The target is the UPF0125 protein Nit79A3_2371 from an unclassified Nitrosomonas.

Target sequence: MTVFFQVEIVYALPHIQILEKLDVSAGCTVEQAIRRSGILDRFPEIDLIKNQLGIFGKFAQPGTHLQPNDRIEIYRPLIIDPKETRRIRAKKSLHLESRR

Starting nanobody, numbered sequentially along the chain: EVQLVESGGGVVQPGGSLRLSCAASGFTLSTHNMYWYRQAAGIERELIASIGADGSPEYADSVKGRFTISRDNSENTMYLQMNSLRAEDTGLYYCVKKGFVISIEGDAPRVWGQGTLVTVSS

This is the structural model for those sequences.
């Protein structure tokens, strides 16, 4: 039985806020919803490896299953000079930046 | 201006077929998740099919196996092929863009036309 439910995708840019409403079926993940929405085609700077993702302000993995009325949040990447990027990566983990 | 124009509705007998068209202007259809809704008199609109920007289709159980959603990106047009039509398929059919919005106004970002009427006489 296919049950559709609504979720939202939010991508906040410095000058605009993008909110998209999307109907998805049971079993849909965060990544699947983002790809079906077309937001990656409209905003090619979004990279699901680099951009952090959330649901209602809590970090979420791309494979997280959605619930009705979830709000998927695509956080802006850290856009800073290379020196600052290396400092941030050194403090966190190598998972955030792949050299290969 | 974003516009969607539905066409292809008509009167058919049970078991018949129709192909609906949704011509889009003012945006690129293939970069959005697009929907077909239908509405019978006195009933809330029912989502019956969607096609993701990635091209993947989804269907309501009521139409699965009988309806096929598709698109032609060169014509910026979406289609709904309806086969094995039944009396309960009678209604006004809308294509809908729910896209992204910049404001918090309710239905302002939803774009739809007058719809196209499908009548299946029993």
């Amino acid at each position: 039985m296919t049950v559709f439910f609504q979720v939202e995708i939010v991508y906040a840019l410095p000058h605009i806020q993008i909110l998209e409403k999307l109907d998805v079926s049971a079993g849909c993940t965060v990544e699947q919803a983002i790809r079906r929405s077309g937001i990656l085609d409209r905003f090619p700077e979004i990279d699901l490896i680099k951009n952090q993702l959330g649901i209602f302000g809590k970090f979420a993995q791309p494979g997280t299953h959605l619930q009705p009325n979830d709000r998927i949040e695509i956080y802006r990447p850290l856009i800073i000079d290379p020196k600052e990027t290396r400092r941030i990566r050194a403090k966190k983990s190598l998972h955030l930046e792949s050299r290969r | 201006e974003v516009q969607l124009v539905e066409s292809g509705g008509g009167v058919v007998q049970p078991g018949g077929s129709l192909r609906l068209s949704c011509a889009a202007s003012g945006f690129t259809l293939s970069t959005h998740n697009m929907y077909w809704y239908r509405q019978a008199a006195g009933i809330e609109r029912e989502l019956i099919a969607s096609i993701g920007a990635d091209g993947s289709p989804e269907y309501a159980d009521s139409v699965k196996g009988r309806f096929t959603i598709s698109r032609d990106n060169s014509e910026n047009t979406m289609y709904l092929q309806m086969n094995s039509l039944r009396a309960e398929d009678t209604g006004l059919y809308y294509c809908v863009k729910k896209g992204f919005v910049i404001s918090i106004e309710g239905d302002a970002p939803r774009v739809w036309g007058q719809g196209t009427l499908v009548t299946v006489s029993s």

All structures and outcomes here are computed, so each verdict reflects a model's prediction of the interface rather than a laboratory measurement.

The first design makes the substitution P57→G in the binder's CDR2, which is predicted to be tolerated. Proline and glycine alike only graze target R36, so the proline ring seems to add little. The starting nanobody remains the best design so far.

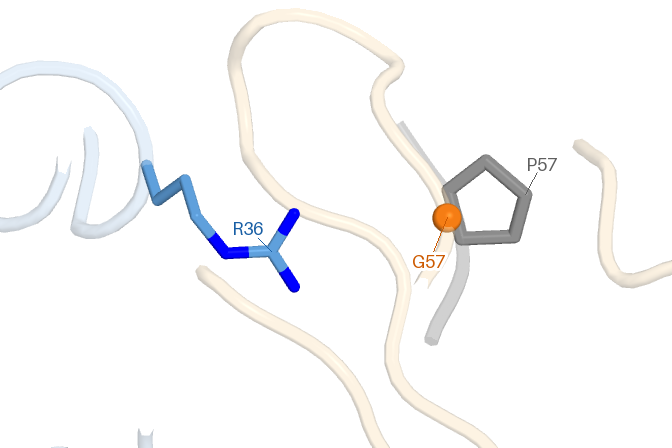
P57→G beside target R36, with the old side chain in gray, the new one in orange and target residues in blue. Throughout, dashed lines are the polar contacts of just the one model drawn; the text follows the consensus of the predictions, so the two can differ.

For Y35→L in CDR1, the predicted effect is negative. The binder's tyrosine rests against target D23 and hydrogen-bonds to its backbone. Leucine has no hydroxyl for that bond, but this variant cannot be placed reliably on the target, so its contacts are unknown.

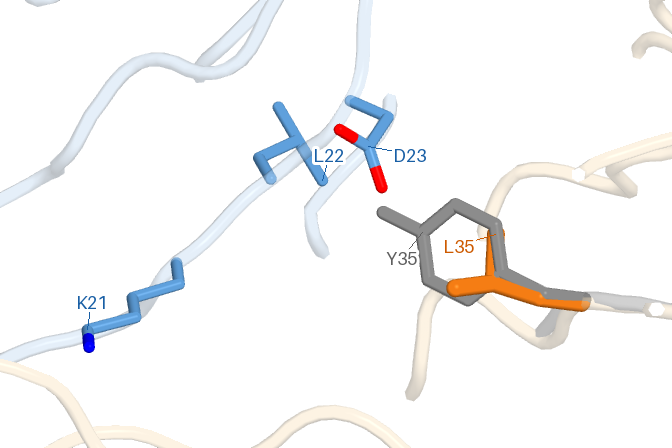
Y35→L, overlaid on the earlier design's pose, with target K21, L22 and D23.

Y35→V, at the same position, is a predicted loss. The short valine makes no consistent contact, which suggests that tyrosine's reach and hydroxyl matter at target D23. Binder S50 gains packing against target F4, but binder T31 and H32 lose their hold on target R42. Y35 stays.

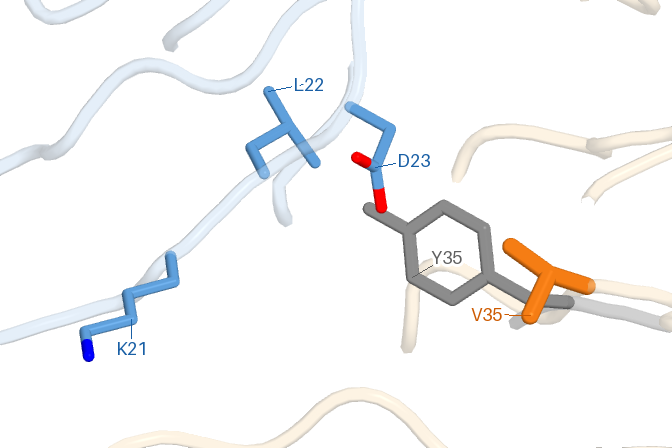
Y35→V with target K21, L22 and D23.

In CDR3, V101→W is predicted to be damaging. Either residue packs against target L19 and pairs with it through a backbone hydrogen bond. The contacts do not explain the loss, though they show no new partner for the much larger ring.

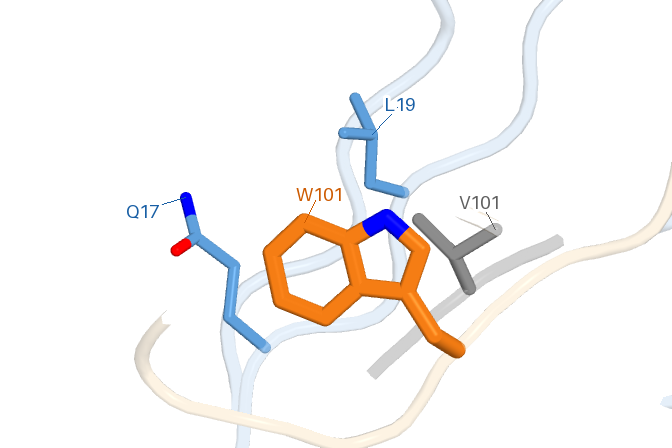
V101→W near target Q17 and L19.

P57→E in CDR2 has a neutral predicted effect. Glutamate could in principle pair with an arginine, yet it only brushes target R36, as proline does. A hydrogen bond appears between binder N33 and target R36 without an overall benefit, and the starting nanobody is kept.

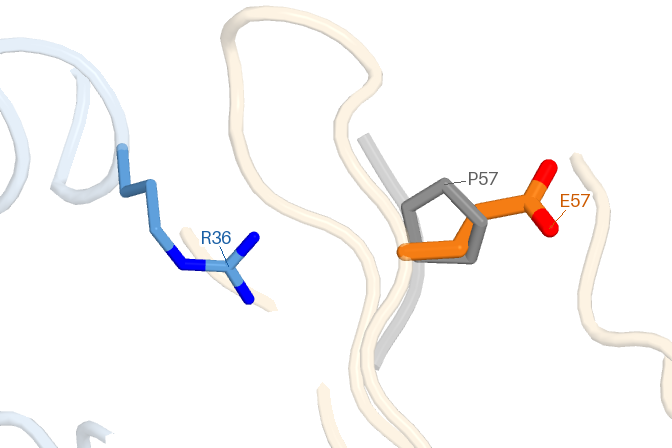
P57→E beside target R36.

The CDR1 substitution N33→A is a predicted gain. Asparagine lies against target L22, whereas alanine makes only glancing contact with target L22, R36 and S37. Holding a polar amide against a leucine may cost more than the packing returns. This becomes the best design so far, and A33 is carried forward.

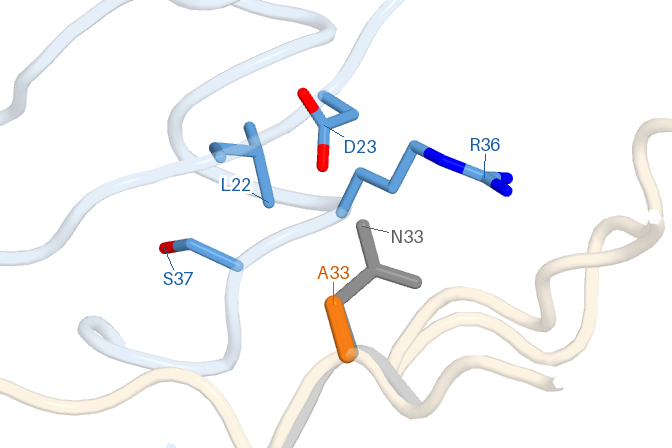
N33→A among target L22, D23, R36 and S37.

A53→Y in CDR2 is predicted to be severely damaging. Tyrosine keeps alanine's backbone hydrogen bond with target R36, adds packing against target R36, G38 and D41, and hydrogen-bonds to D41. Meanwhile, binder T31 loses its contact with target D41. Despite its added contacts, the ring probably intrudes where CDR1 would otherwise sit.

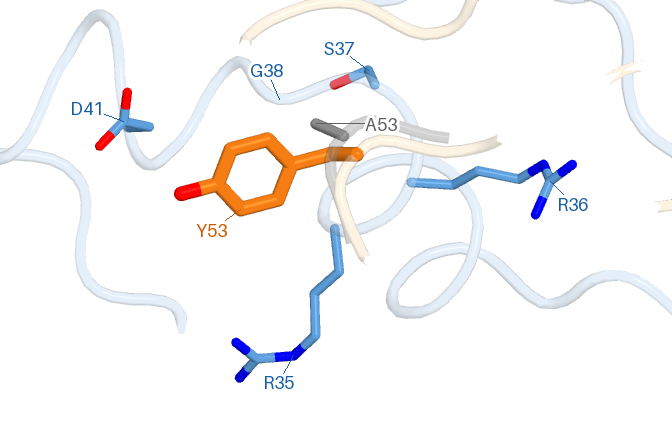
A53→Y with target R35, R36, S37, G38 and D41.

The design with F100→N in CDR3 shows little predicted change. In the best design so far, phenylalanine leans on target L19, while asparagine lies against target E20 instead. An aromatic ring appears dispensable here, but the substitution offers no advantage and is not kept.

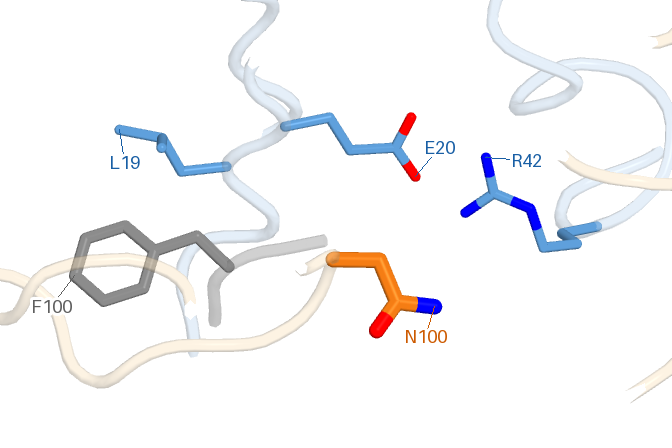
F100→N near target L19, E20 and R42.

T31→G in CDR1 brings a predicted loss. The backbone at this position still hydrogen-bonds to target R42, but threonine's packing against target D41 and R42 goes with its side chain. That packing seems useful, and glycine may also loosen the loop.

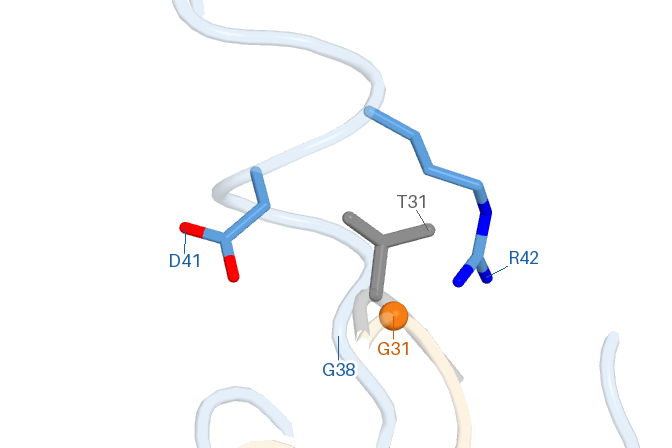
T31→G with target G38, D41 and R42.

With G52→Q in CDR2, the predicted effect is strongly negative. Glycine makes only faint contact with target R36, and the glutamine variant yields no dependable arrangement of the complex. There may be no room for a long side chain here, although there are no reliable new contacts to confirm it.

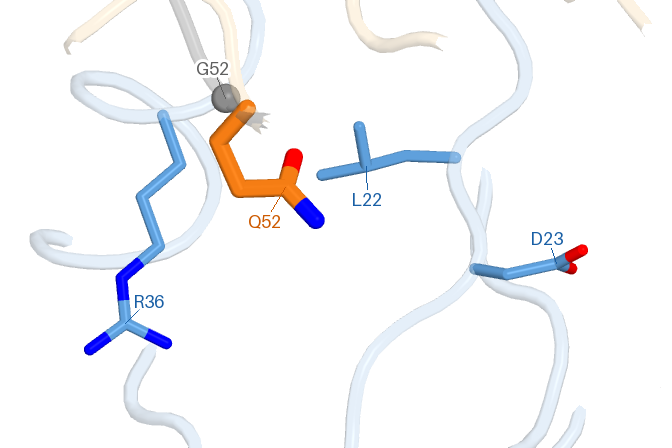
G52→Q with target L22, D23 and R36.

I104→S in CDR3 is predicted to be advantageous. Neither residue does much directly: isoleucine skims target H15, and serine skims target I16. Next door, however, binder S103 gains a hydrogen bond to the backbone of target Q17. A small polar residue may let the loop settle against this target strand. S104 joins A33 in the best design so far.

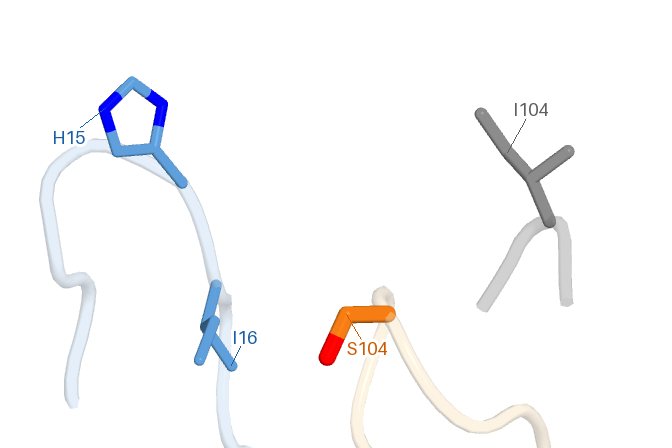
I104→S near target H15 and I16, with the earlier binder overlaid on the new pose.

The neighboring substitution S103→L is a predicted loss. Leucine preserves the backbone pairing with target Q17, but lacks the hydroxyl for serine's additional hydrogen bond to that residue's backbone. A salt bridge forms between binder D107 and target K21, apparently without making up the difference.

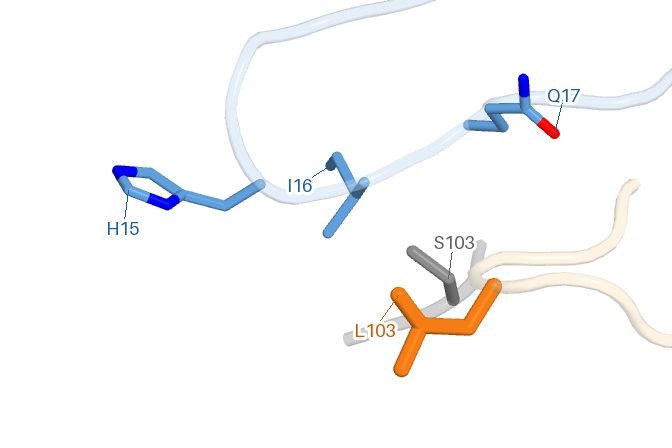
S103→L alongside target H15, I16 and Q17.

G52→A in CDR2 has a negative predicted effect. The added methyl presses on target R36, which loses its packing with binder D54 and a hydrogen bond with binder S56. Binder A33 gains a backbone bond with target S37, while binder S103 loses its backbone pairing with target Q17. Even a methyl seems enough to disturb how CDR2 holds the arginine.

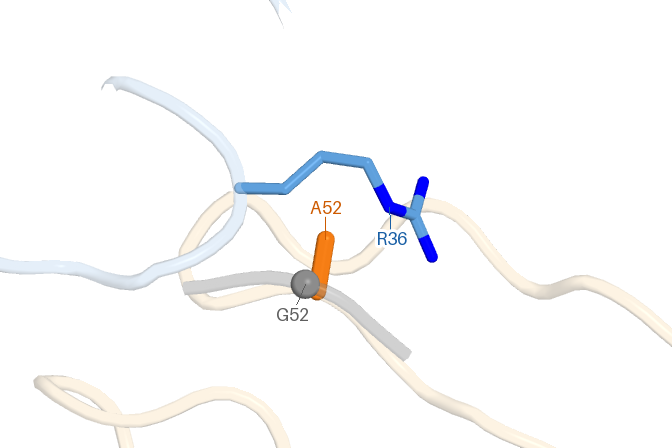
G52→A beside target R36.

Also in CDR2, E58→N is predicted to be damaging. Glutamate packs against target F4 and R36, hydrogen-bonds to target S25 and forms a salt bridge with R36. The shorter, neutral asparagine retains only the F4 contact, so both length and charge probably count. The hydrogen bond from binder Y37 to target D23 disappears as well.

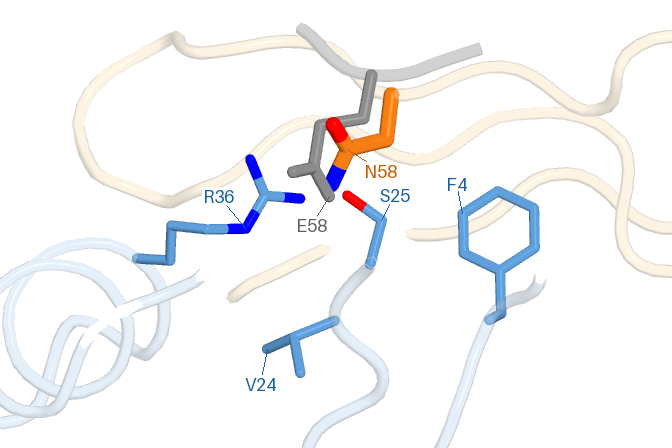
E58→N with target F4, V24, S25 and R36.

G52→N produces a large predicted loss. Unlike glycine, asparagine packs against target R36, and that arginine loses its hydrogen bonds to binder S50 and the S56 backbone, along with its contact with D54. A new hydrogen bond from binder R110 to target Q6 does not rescue the design. Taken with alanine and glutamine, this suggests that glycine leaves space the arginine needs.

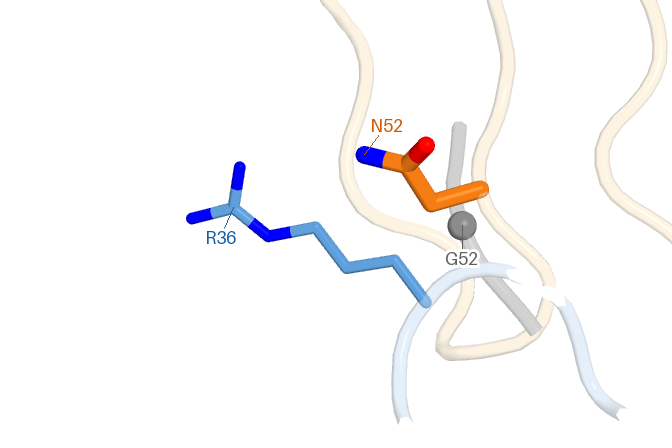
G52→N beside target R36.

For A53→V in CDR2, the predicted effect is strongly negative. The backbone bond with target R36 survives, and valine adds contacts with target R36, S37 and G38. Binder F100 now meets target R42, and binder D107 packs and forms a salt bridge with target K21. However, binder T31 loses its packing against target D41 and R42, as does binder H32 against R42. As with tyrosine, extra bulk here seems to unseat CDR1.

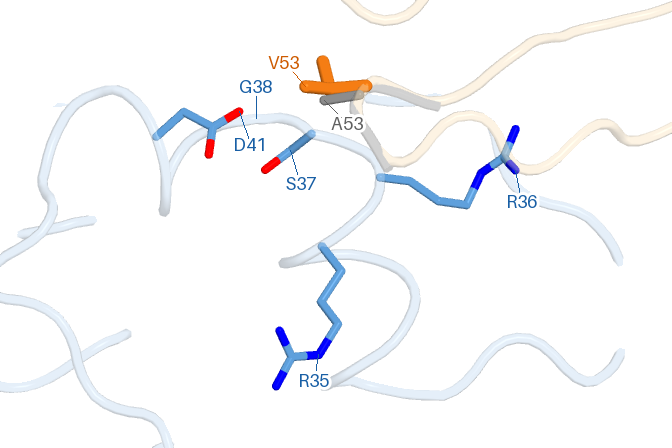
A53→V with target R35, R36, S37, G38 and D41.

In CDR3, S103→Y is predicted to be damaging. Serine hydrogen-bonds to the backbone of target Q17 through its own backbone and its side chain, whereas tyrosine has no lasting target contact. A hydroxyl on a large ring appears unable to stand in for one held close to the main chain.

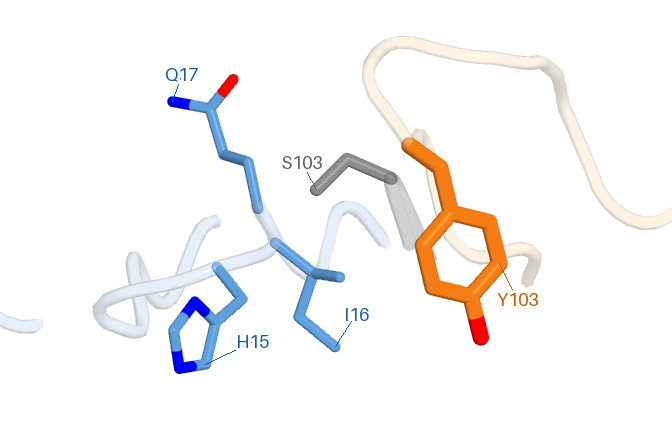
S103→Y alongside target H15, I16 and Q17.

The charge reversal R110→D in CDR3 has a positive predicted effect. Arginine scarcely reaches target Q6, while aspartate forms a salt bridge with target K21. The gain plausibly comes from offering that lysine an opposite charge in place of a like one, and the substitution is kept.

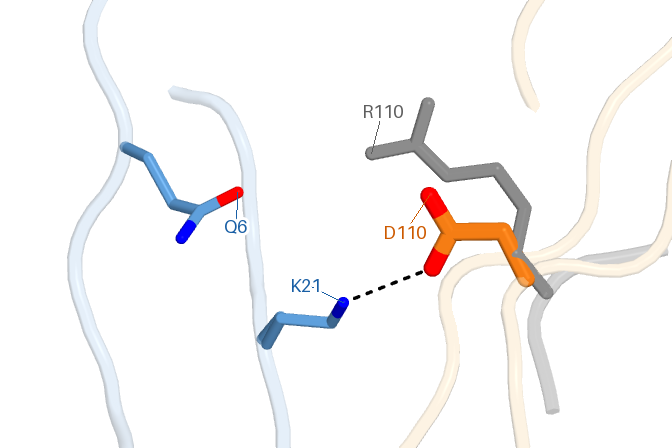
R110→D with target Q6 and K21.

The best design overall combines N33→A, I104→S and R110→D. It shows a large predicted gain over the starting nanobody, and its interface is modelled with confidence.

Final sequence: EVQLVESGGGVVQPGGSLRLSCAASGFTLSTHAMYWYRQAAGIERELIASIGADGSPEYADSVKGRFTISRDNSENTMYLQMNSLRAEDTGLYYCVKKGFVISSEGDAPDVWGQGTLVTVSS

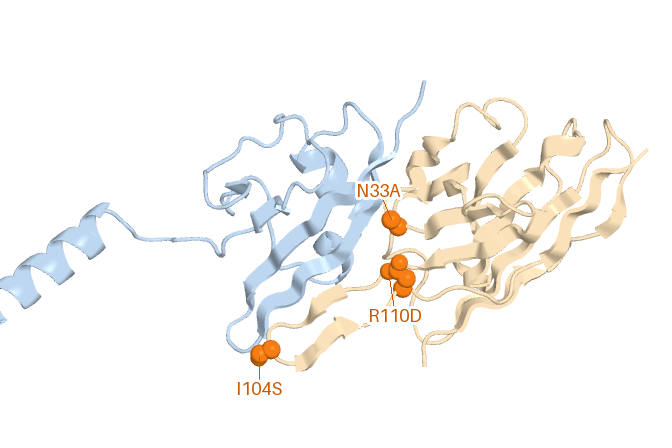
The whole final complex, with the target in pale blue, the binder in pale orange and the side chains that differ from the start as orange spheres.

The predictions favor a binder whose CDR2 surrounds target R36 with polar partners while leaving it room. Binder S50, S56 and the A53 backbone supply hydrogen bonds, D54 packs alongside, and the long, acidic E58 adds a salt bridge. Position 52 does best as glycine and position 53 as alanine. In CDR1, the preference is for threonine at 31 against target D41 and R42, a small nonpolar residue at 33, and tyrosine at 35 reaching target D23. Binder Y37, L47 and K98 also engage D23, and binder D61 and K64 contact the target's N-terminus, though these positions are untested.

In CDR3, the favored arrangement pairs the backbones of binder G99, V101 and S103 with target K21, L19 and Q17. Valine is preferred to tryptophan at 101, serine suits both 103 and 104, and an acidic residue at 110 complements target K21. Binder positions 57 and 100 tolerate the substitutions tried.

The main thing to avoid is added bulk at binder positions 52 and 53, where the largest predicted losses arise, even when the new side chain makes more contact. The predictions also disfavor large residues at 103 and shortening T31, Y35 or E58.